The target is Exodeoxyribonuclease IX from Alteromonadaceae.

Target sequence: MAKQLVIIDALNLIRRIYAVQQQRTPNGALDNATTMALGSACKRIIASLKPSHIIAVFDGERCAWREQLFPDYKQNRSPMPEQLAKQLENLKDHLLDLGIDSVSAPDEEADDICATIASKAAAASYPVTIVSTDRGYYSLLNNGVNLYDYFRREYISIDEVENKFGITISQLTDYWALVGISSVNVAGVAGIGAKSAKTLLNNYSDAQAILDAPTPDKLAQKVQSNAEQLNLAKQLLSLRIDLQLGFSLKQLRYQQVPSN

Starting minibinder: MTEKELKKIRKEILEKALKQLVEDYRKAVENGELRPDEDFTESDFILKVVNKIQFEYPEFDFDNKDLEEFIKRIVEVINEVKEELK

Backbone model:
């Protein structure tokens, strides 16, 4: 019988569901529309993935370590809509009624919490799936972590990702460090876009090889001239897998048995 | 790449996706996979389309405003198709 831990990146799922409900009910969301849609999604996730353990991971208030490193991190982001914020406790209560405990840490982002829990499970040879559409998790596919896109009803394969990006999974963090991610206010290397980053990583293998090139071409020269920004972006855009979350995988296994 | 150039690319991506959306919506209704005006099946369909756009263009960084605009346009197109199906 297959066993797996299922980790739901909760706000990735909830914000998408909420956004659709808002567009379909323009005078305001019905009180329970997001709750009912979340419940249906989670029931389908349980039916499809058949978890032995399932948890929902929420973001904390801030990411203290990224803000300390780069104060403008995510400063371009709008706050959560008040109507959604008011529902969060009710949404967590509904998840609990389905047998899904909620996990967060006050100064950590959900991505790092999900990545930490998943990496620890994979290191213990326990099958693990993150449920999210966030591309930031693609770097974990080489580490024994599965990724499930609920809205596509599909696992994300290494082959799909490598075909779409034109580079390997191990190169993705360097790719984003070169290009930047504007939605979190992290710049890449000036003058390096998606095409240039792919060319660089196909020619040089990784960011350090670009920086160390003894006879750099024009693209690599741009990167070498911006080494400080590249290194900052790489730190900011790397997932943490080493958070101290105050519990062990053994405690999750024994404490979290899904309702039958 | 300039903000103006990025806006143009995002618009082209959306227009291509809306074309495919009409075909996919009609097929889903025809196959019984979606019942028009059933809240949760139509919402799931809308989100499937949005996430297909994001997955098809993974090198482009679509922020929350882009996603909200995509959802709004998708809902408008679905409403137009529903009128045609009456």
């Amino acid at each position: 019988m297959a066993k797996q831990l299922v980790i739901i990146d909760a706000l990735n799922l909830i914000r998408r569901i909420y956004a659709v409900q808002q567009q379909r009910t323009p005078n305001g969301a019905l009180d329970n529309a997001t709750t009912m849609a979340l419940g249906s999604a989670c029931k389908r996730i349980i039916a499809s993935l058949k978890p032995s353990h399932i948890i929902a991971v929420f973001d904390g208030e801030r990411c203290a370590w990224r803000e300390q490193l780069f104060p403008d991190y995510k400063q371009n982001r709008s706050p959560m809509p008040e109507q959604l914020a008011k529902q969060l406790e009710n949404l967590k209560d509904h998840l609990l009624d389905l047998g899904i405990d909620s996990v967060s840490a006050p100064d950590e982002e959900a991505d790092d919490i999900c990545a930490t829990i998943a990496s620890k499970a994979a290191a213990a040879s326990y099958p693990v799936t993150i449920v999210s559409t966030d591309r930031g998790y693609y770097s974990l596919l080489n580490n024994g972590v599965n990724l499930y896109d609920y809205f596509r009803r599909e696992y994300i394969s290494i082959d799909e990702v490598e075909n779409k990006f034109g580079i390997t999974i191990s190169q993705l963090t360097d790719y984003w460090a070169l290009v930047g991610i504007s939605s979190v206010n992290v710049a890449g290397v000036a003058g390096i876009g998606a095409k240039s980053a792919k060319t660089l990583l196909n020619n040089y293998s990784d960011a350090q090889a670009i920086l160390d090139a003894p006879t750099p071409d024009k693209l690599a020269q741009k990167v070498q001239s911006n080494a400080e920004q590249l290194n900052l972006a790489k730190q900011l855009l790397s997932l943490r897998i080493d958070l101290q979350l105050g519990f062990s995988l053994k405690q999750l296994r024994y404490q979290q048995v899904p309702s039958n | 790449m300039t903000e103006k150039e990025l806006k143009k690319i995002r618009k082209e991506i959306l227009e291509k996706a809306l074309k495919q959306l009409v075909e996919d919506y009609r097929k889903a209704v025809e196959n019984g996979e979606l019942r028009p005006d059933e809240d949760f099946t139509e919402s799931d369909f809308i989100l499937k389309v949005v996430n297909k756009i994001q997955f098809e263009y993974p090198e482009f960084d679509f922020d929350n405003k882009d996603l909200e605009e995509f959802i709004k346009r998708i809902v408008e197109v679905i409403n137009e198709v529903k009128e045609e199906l009456k």

Every structure and outcome here is a computer prediction, with nothing measured at the bench.

We begin with D61H, which is expected to hurt. In a binder loop, Asp61 forms a salt bridge with the target's Arg135 and hydrogen bonds with its Ser182 and Ser183. Histidine hydrogen-bonds to Arg135 but leaves the serines to lie against the target's Trp176 and Ile181, apparently a poor exchange in this setting. The starting design remains the running best.

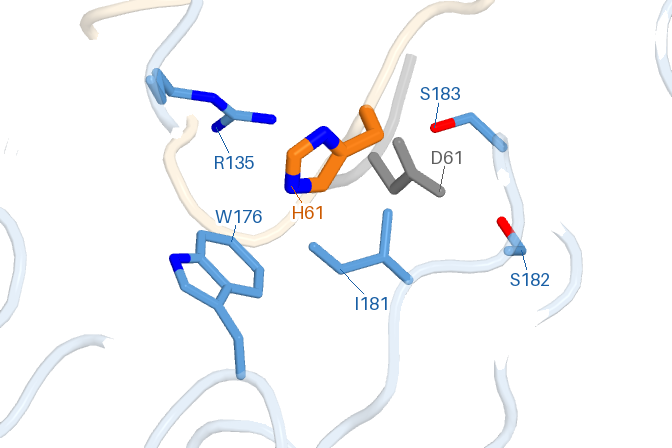
D61H, with the old side chain in gray, the new one in orange, and target residues Arg135, Trp176, Ile181, Ser182 and Ser183 in blue. The close-ups each come from a single predicted structure, whose polar contacts are dashed; only those that persist from model to model count as bonds in the text.

The next step, K48D in the binder's second helix, is also expected to hurt. Lys48 rests against the target's Phe151, whereas aspartate only grazes that ring and neighboring Arg152. The shorter side chain probably lacks the reach to cover this surface, so we keep lysine.

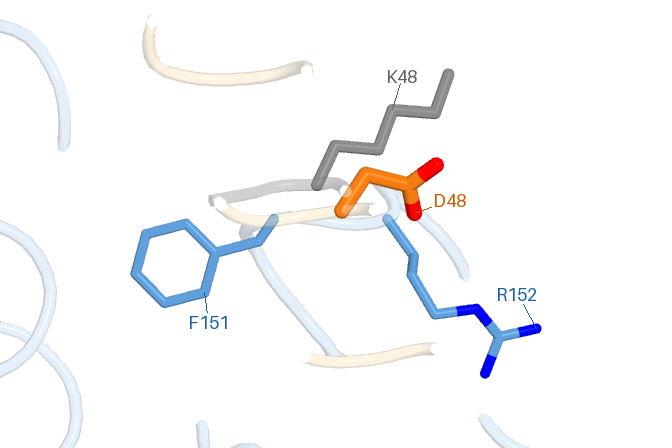
K48D beside the target's Phe151 and Arg152.

Back in the loop, we try E59Y and again expect it to hurt. Glu59 makes only glancing contacts, while tyrosine lies against the target's Phe165, Tyr175 and Ala194 and hydrogen-bonds to the Phe165 backbone. That looks like a gain, so the contacts do not explain the result. Glutamate stays.

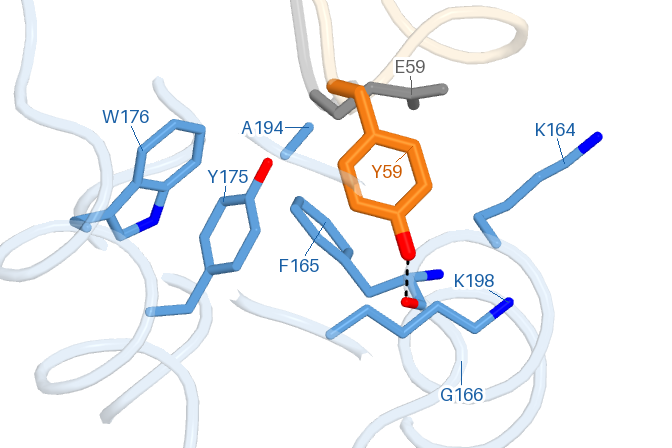
E59Y among target residues including Phe165, Tyr175, Ala194 and Lys198.

Now take N51S, in the second helix, a mutation that is expected to help. Asn51 hydrogen-bonds to the target's Arg16 and touches its Thr133 and Phe151. Serine instead bonds to the target's Asp149 and sits against its Arg152.

The neighbors adjust as well. The binder's Gln54, Phe55 and Glu56 pick up contacts with the target's Thr133, Tyr138 and Lys164, respectively, while the binder's Ser43 loses its hydrogen bond to the target's Gln21. The benefit may therefore come from how the whole helix settles. We carry N51S forward in the new running best.

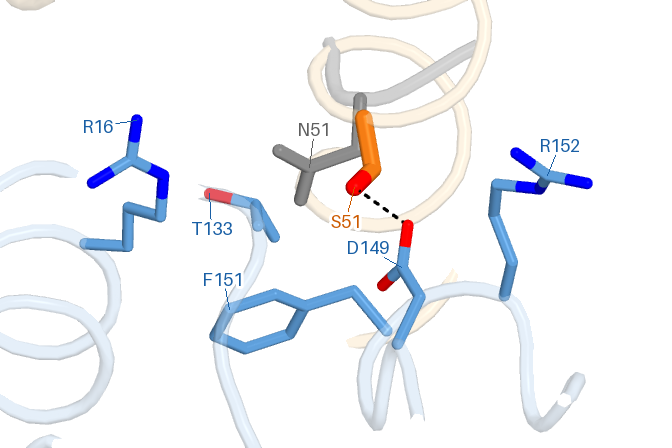
N51S with the target's Arg16, Thr133, Asp149, Phe151 and Arg152.

On that design, D61Y is expected to make little difference. The binder's Asp61 here has its salt bridge to the target's Arg135 and a hydrogen bond to its Ser183. Tyrosine trades these for a hydrogen bond to the target's Arg15 and packing against its Arg77 and Ser183. The exchange seems roughly even, and we retain aspartate.

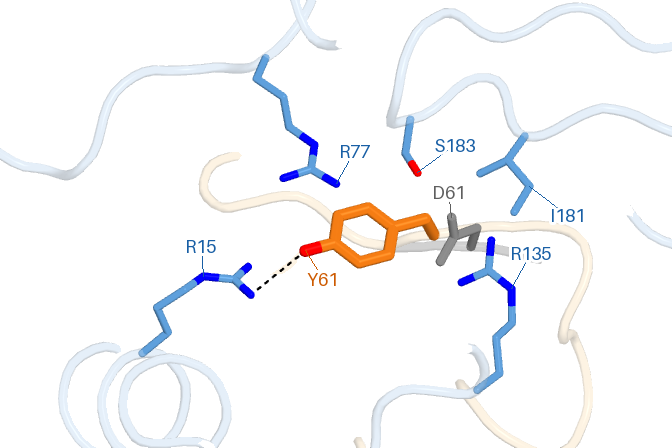
D61Y with target residues Arg15, Arg77, Arg135, Ile181 and Ser183.

What about S51K? It is expected to hurt badly. Serine meets the target's Asp149 and Arg152, but with lysine the binder cannot be placed reliably, so we have no new contacts to read. One plausible cause is that a long, positive side chain is unwelcome near the target's Arg16 and Arg152. The running best keeps serine.

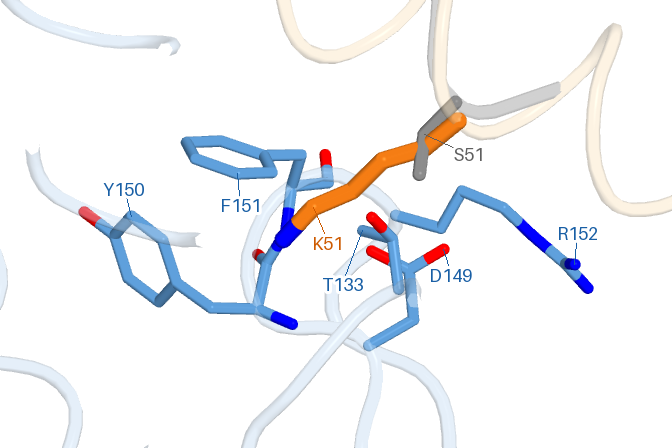
S51K laid onto the earlier design's pose, with the target's Thr133, Asp149, Tyr150, Phe151 and Arg152.

Moving to the binder's third helix, we expect no real change from E68R. Glutamate brushes the target's Gln23, and arginine leans on the adjacent Gln22. Both partners are uncharged, which may be why reversing the charge matters so little. We leave this mutation behind.

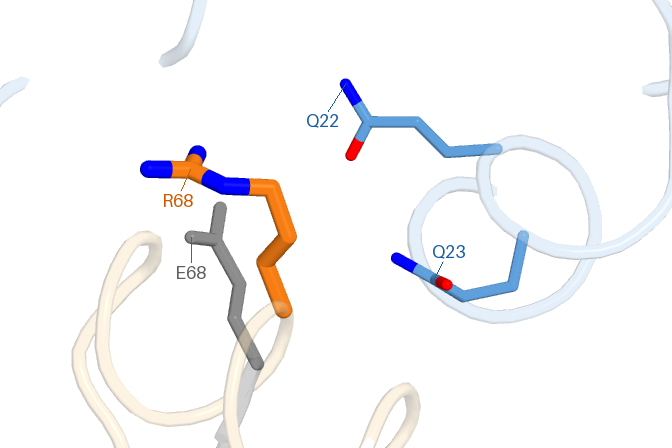
E68R next to the target's Gln22 and Gln23.

With K48Y, the prediction is again neutral. In the running best, the binder's Lys48 lies against the target's Phe151 and Arg152, and tyrosine keeps the Arg152 contact. A large ring can perhaps stand in for lysine's hydrocarbon stem in a way that short aspartate cannot, but it offers no reason to switch.

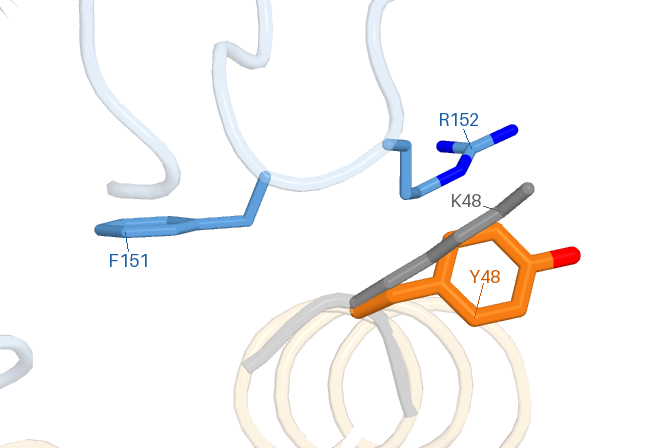
K48Y with Phe151 and Arg152 of the target.

At the same position, K48R is expected to neither help nor hurt. Arginine covers the target's Phe151 and Arg152 just as lysine does. Taken together, these variants suggest that the position needs reach, or perhaps just the absence of a negative charge, while a positive charge is optional. Lysine remains.

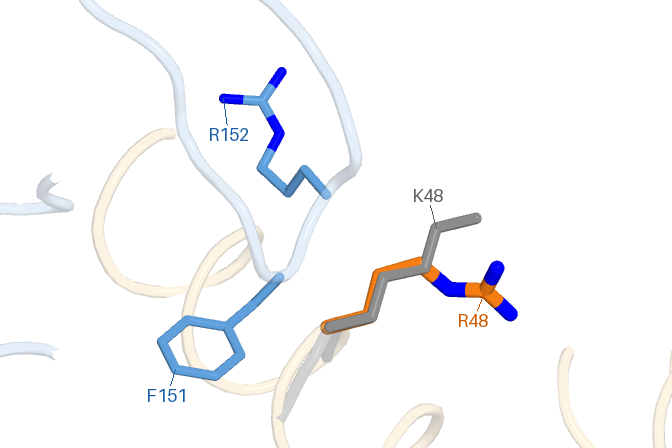
K48R alongside the target's Phe151 and Arg152.

Our next step is S51E, which comes out about level with the running best. Glutamate gives up serine's hydrogen bond to the target's Asp149, and gains a salt bridge to its Arg16 and a hydrogen bond to its Thr133. It also puts a negative charge close to Asp149, which may cancel those gains. We keep serine, but notice that a longer side chain can fit here, so size alone is unlikely to explain the lysine result.

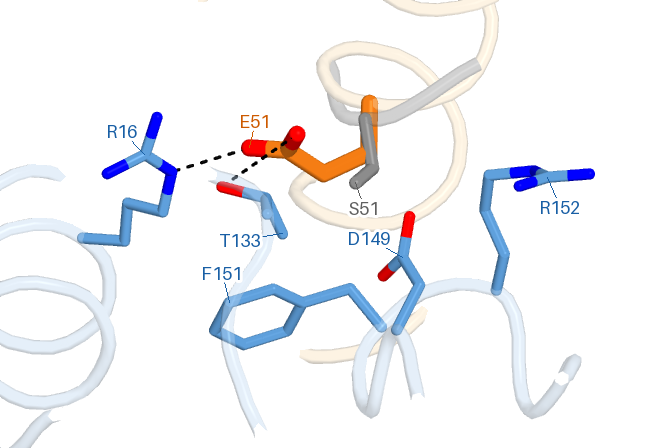
S51E amid target residues Arg16, Thr133, Asp149, Phe151 and Arg152.

In the third helix, K72L is expected to leave things much as they are. Lysine and leucine both rest on the target's Gln23, suggesting that this contact needs no charge. The binder's Ser51 also loses its hydrogen bond to the target's Asp149, at no evident cost. The mutation is not carried forward.

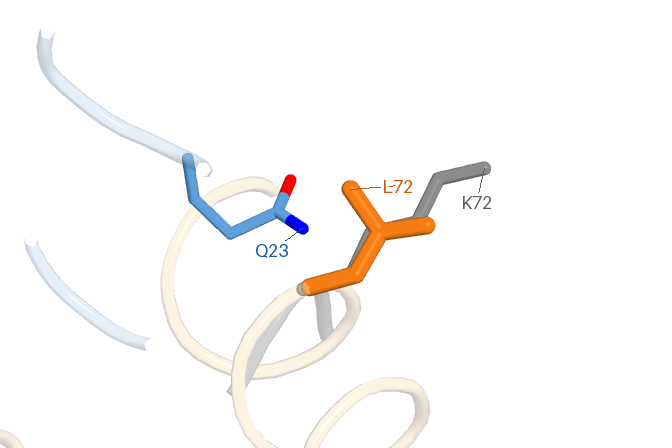
K72L beside the target's Gln23.

Returning to the loop, we find D61A predicted to have little effect. Alanine loses aspartate's salt bridge to the target's Arg135 and its hydrogen bond to the target's Ser183, and hardly reaches either residue. Those interactions appear dispensable once the binder has Ser51. The earlier histidine penalty may thus reflect histidine itself, or the different design it was placed in. Asp61 stays.

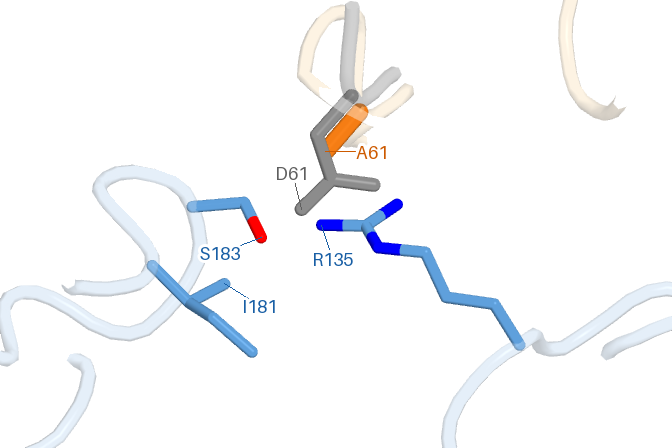
D61A with the target's Arg135, Ile181 and Ser183.

One residue along, no appreciable change is expected from F62Y. Either ring only skims the target's Ser183, and the added hydroxyl seems to find no partner across the interface. The running best is unchanged.

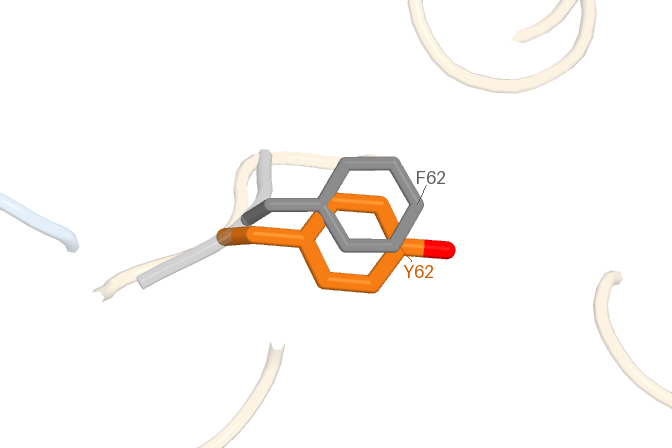
F62Y, with no target residue close enough to be drawn.

In the same loop, F60I is expected to help a great deal. Phe60 scarcely meets the target's Arg135, whereas Ile60 hydrogen-bonds to it through the backbone. Nearby, the binder's Glu59 gains packing against the target's Phe165 and a hydrogen bond to its Tyr175, and the binder's Phe55 reaches the target's Ile156. The contacts that Gln54, Phe55 and Glu56 acquired with N51S disappear.

Because the new bond uses the backbone, the smaller, branched side chain probably acts indirectly, letting the loop sit more favorably. That bond is unlikely to be the whole explanation, since it also appears in the starting design and with S51E. We keep F60I.

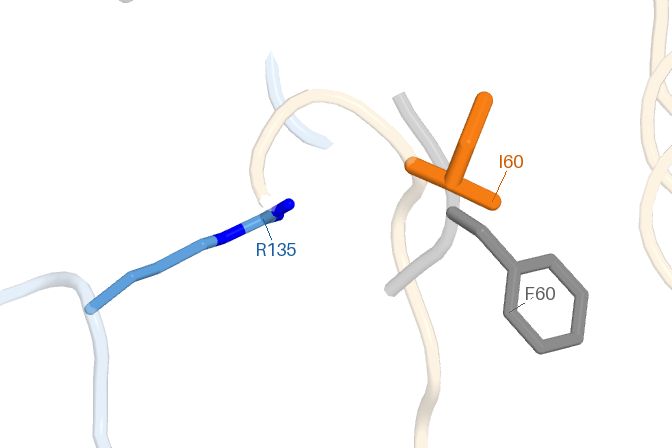
F60I with Arg135 of the target.

The best design overall is therefore N51S+F60I, whose predicted interface is confidently placed and far better than that of the start.

Final sequence: MTEKELKKIRKEILEKALKQLVEDYRKAVENGELRPDEDFTESDFILKVVSKIQFEYPEIDFDNKDLEEFIKRIVEVINEVKEELK

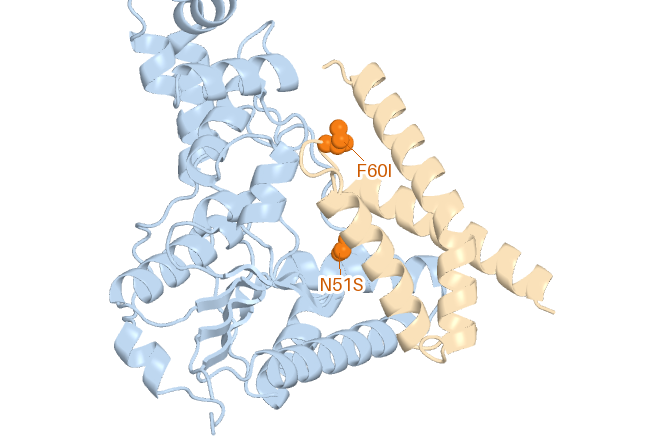
The whole final complex, with the target in pale blue, the binder in pale orange and the side chains of N51S+F60I as orange spheres.

So what does this target want from a binder? The predictions favor a helix that combines hydrophobic packing with acidic partners for a surface rich in arginine. The binder's Ile46 and Leu47, joined by Ile71 from the third helix, cover the patch around the target's Val20, and the binder's Phe55 lies against the target's Arg152 and Ile156. Salt bridges run from the binder's Glu42 to the target's Arg24, and likewise from Asp44 to Arg44 and Arg153, from Glu56 to Lys164, and from Glu59 to Lys198. Of these binder positions only 59 is varied here, so the case for the others rests on modelled contacts alone.

Among the binder positions tested, the predictions most favor isoleucine at 60, followed by serine at 51, where glutamate does about as well. Position 48 suits a side chain long enough to reach the target's Phe151 or Arg152. Position 61 accepts aspartate, alanine or tyrosine alongside Ser51, and positions 62, 68 and 72 seem indifferent to the changes tried. The predictions argue against aspartate at 48, tyrosine at 59, histidine at 61 and, above all, lysine at 51.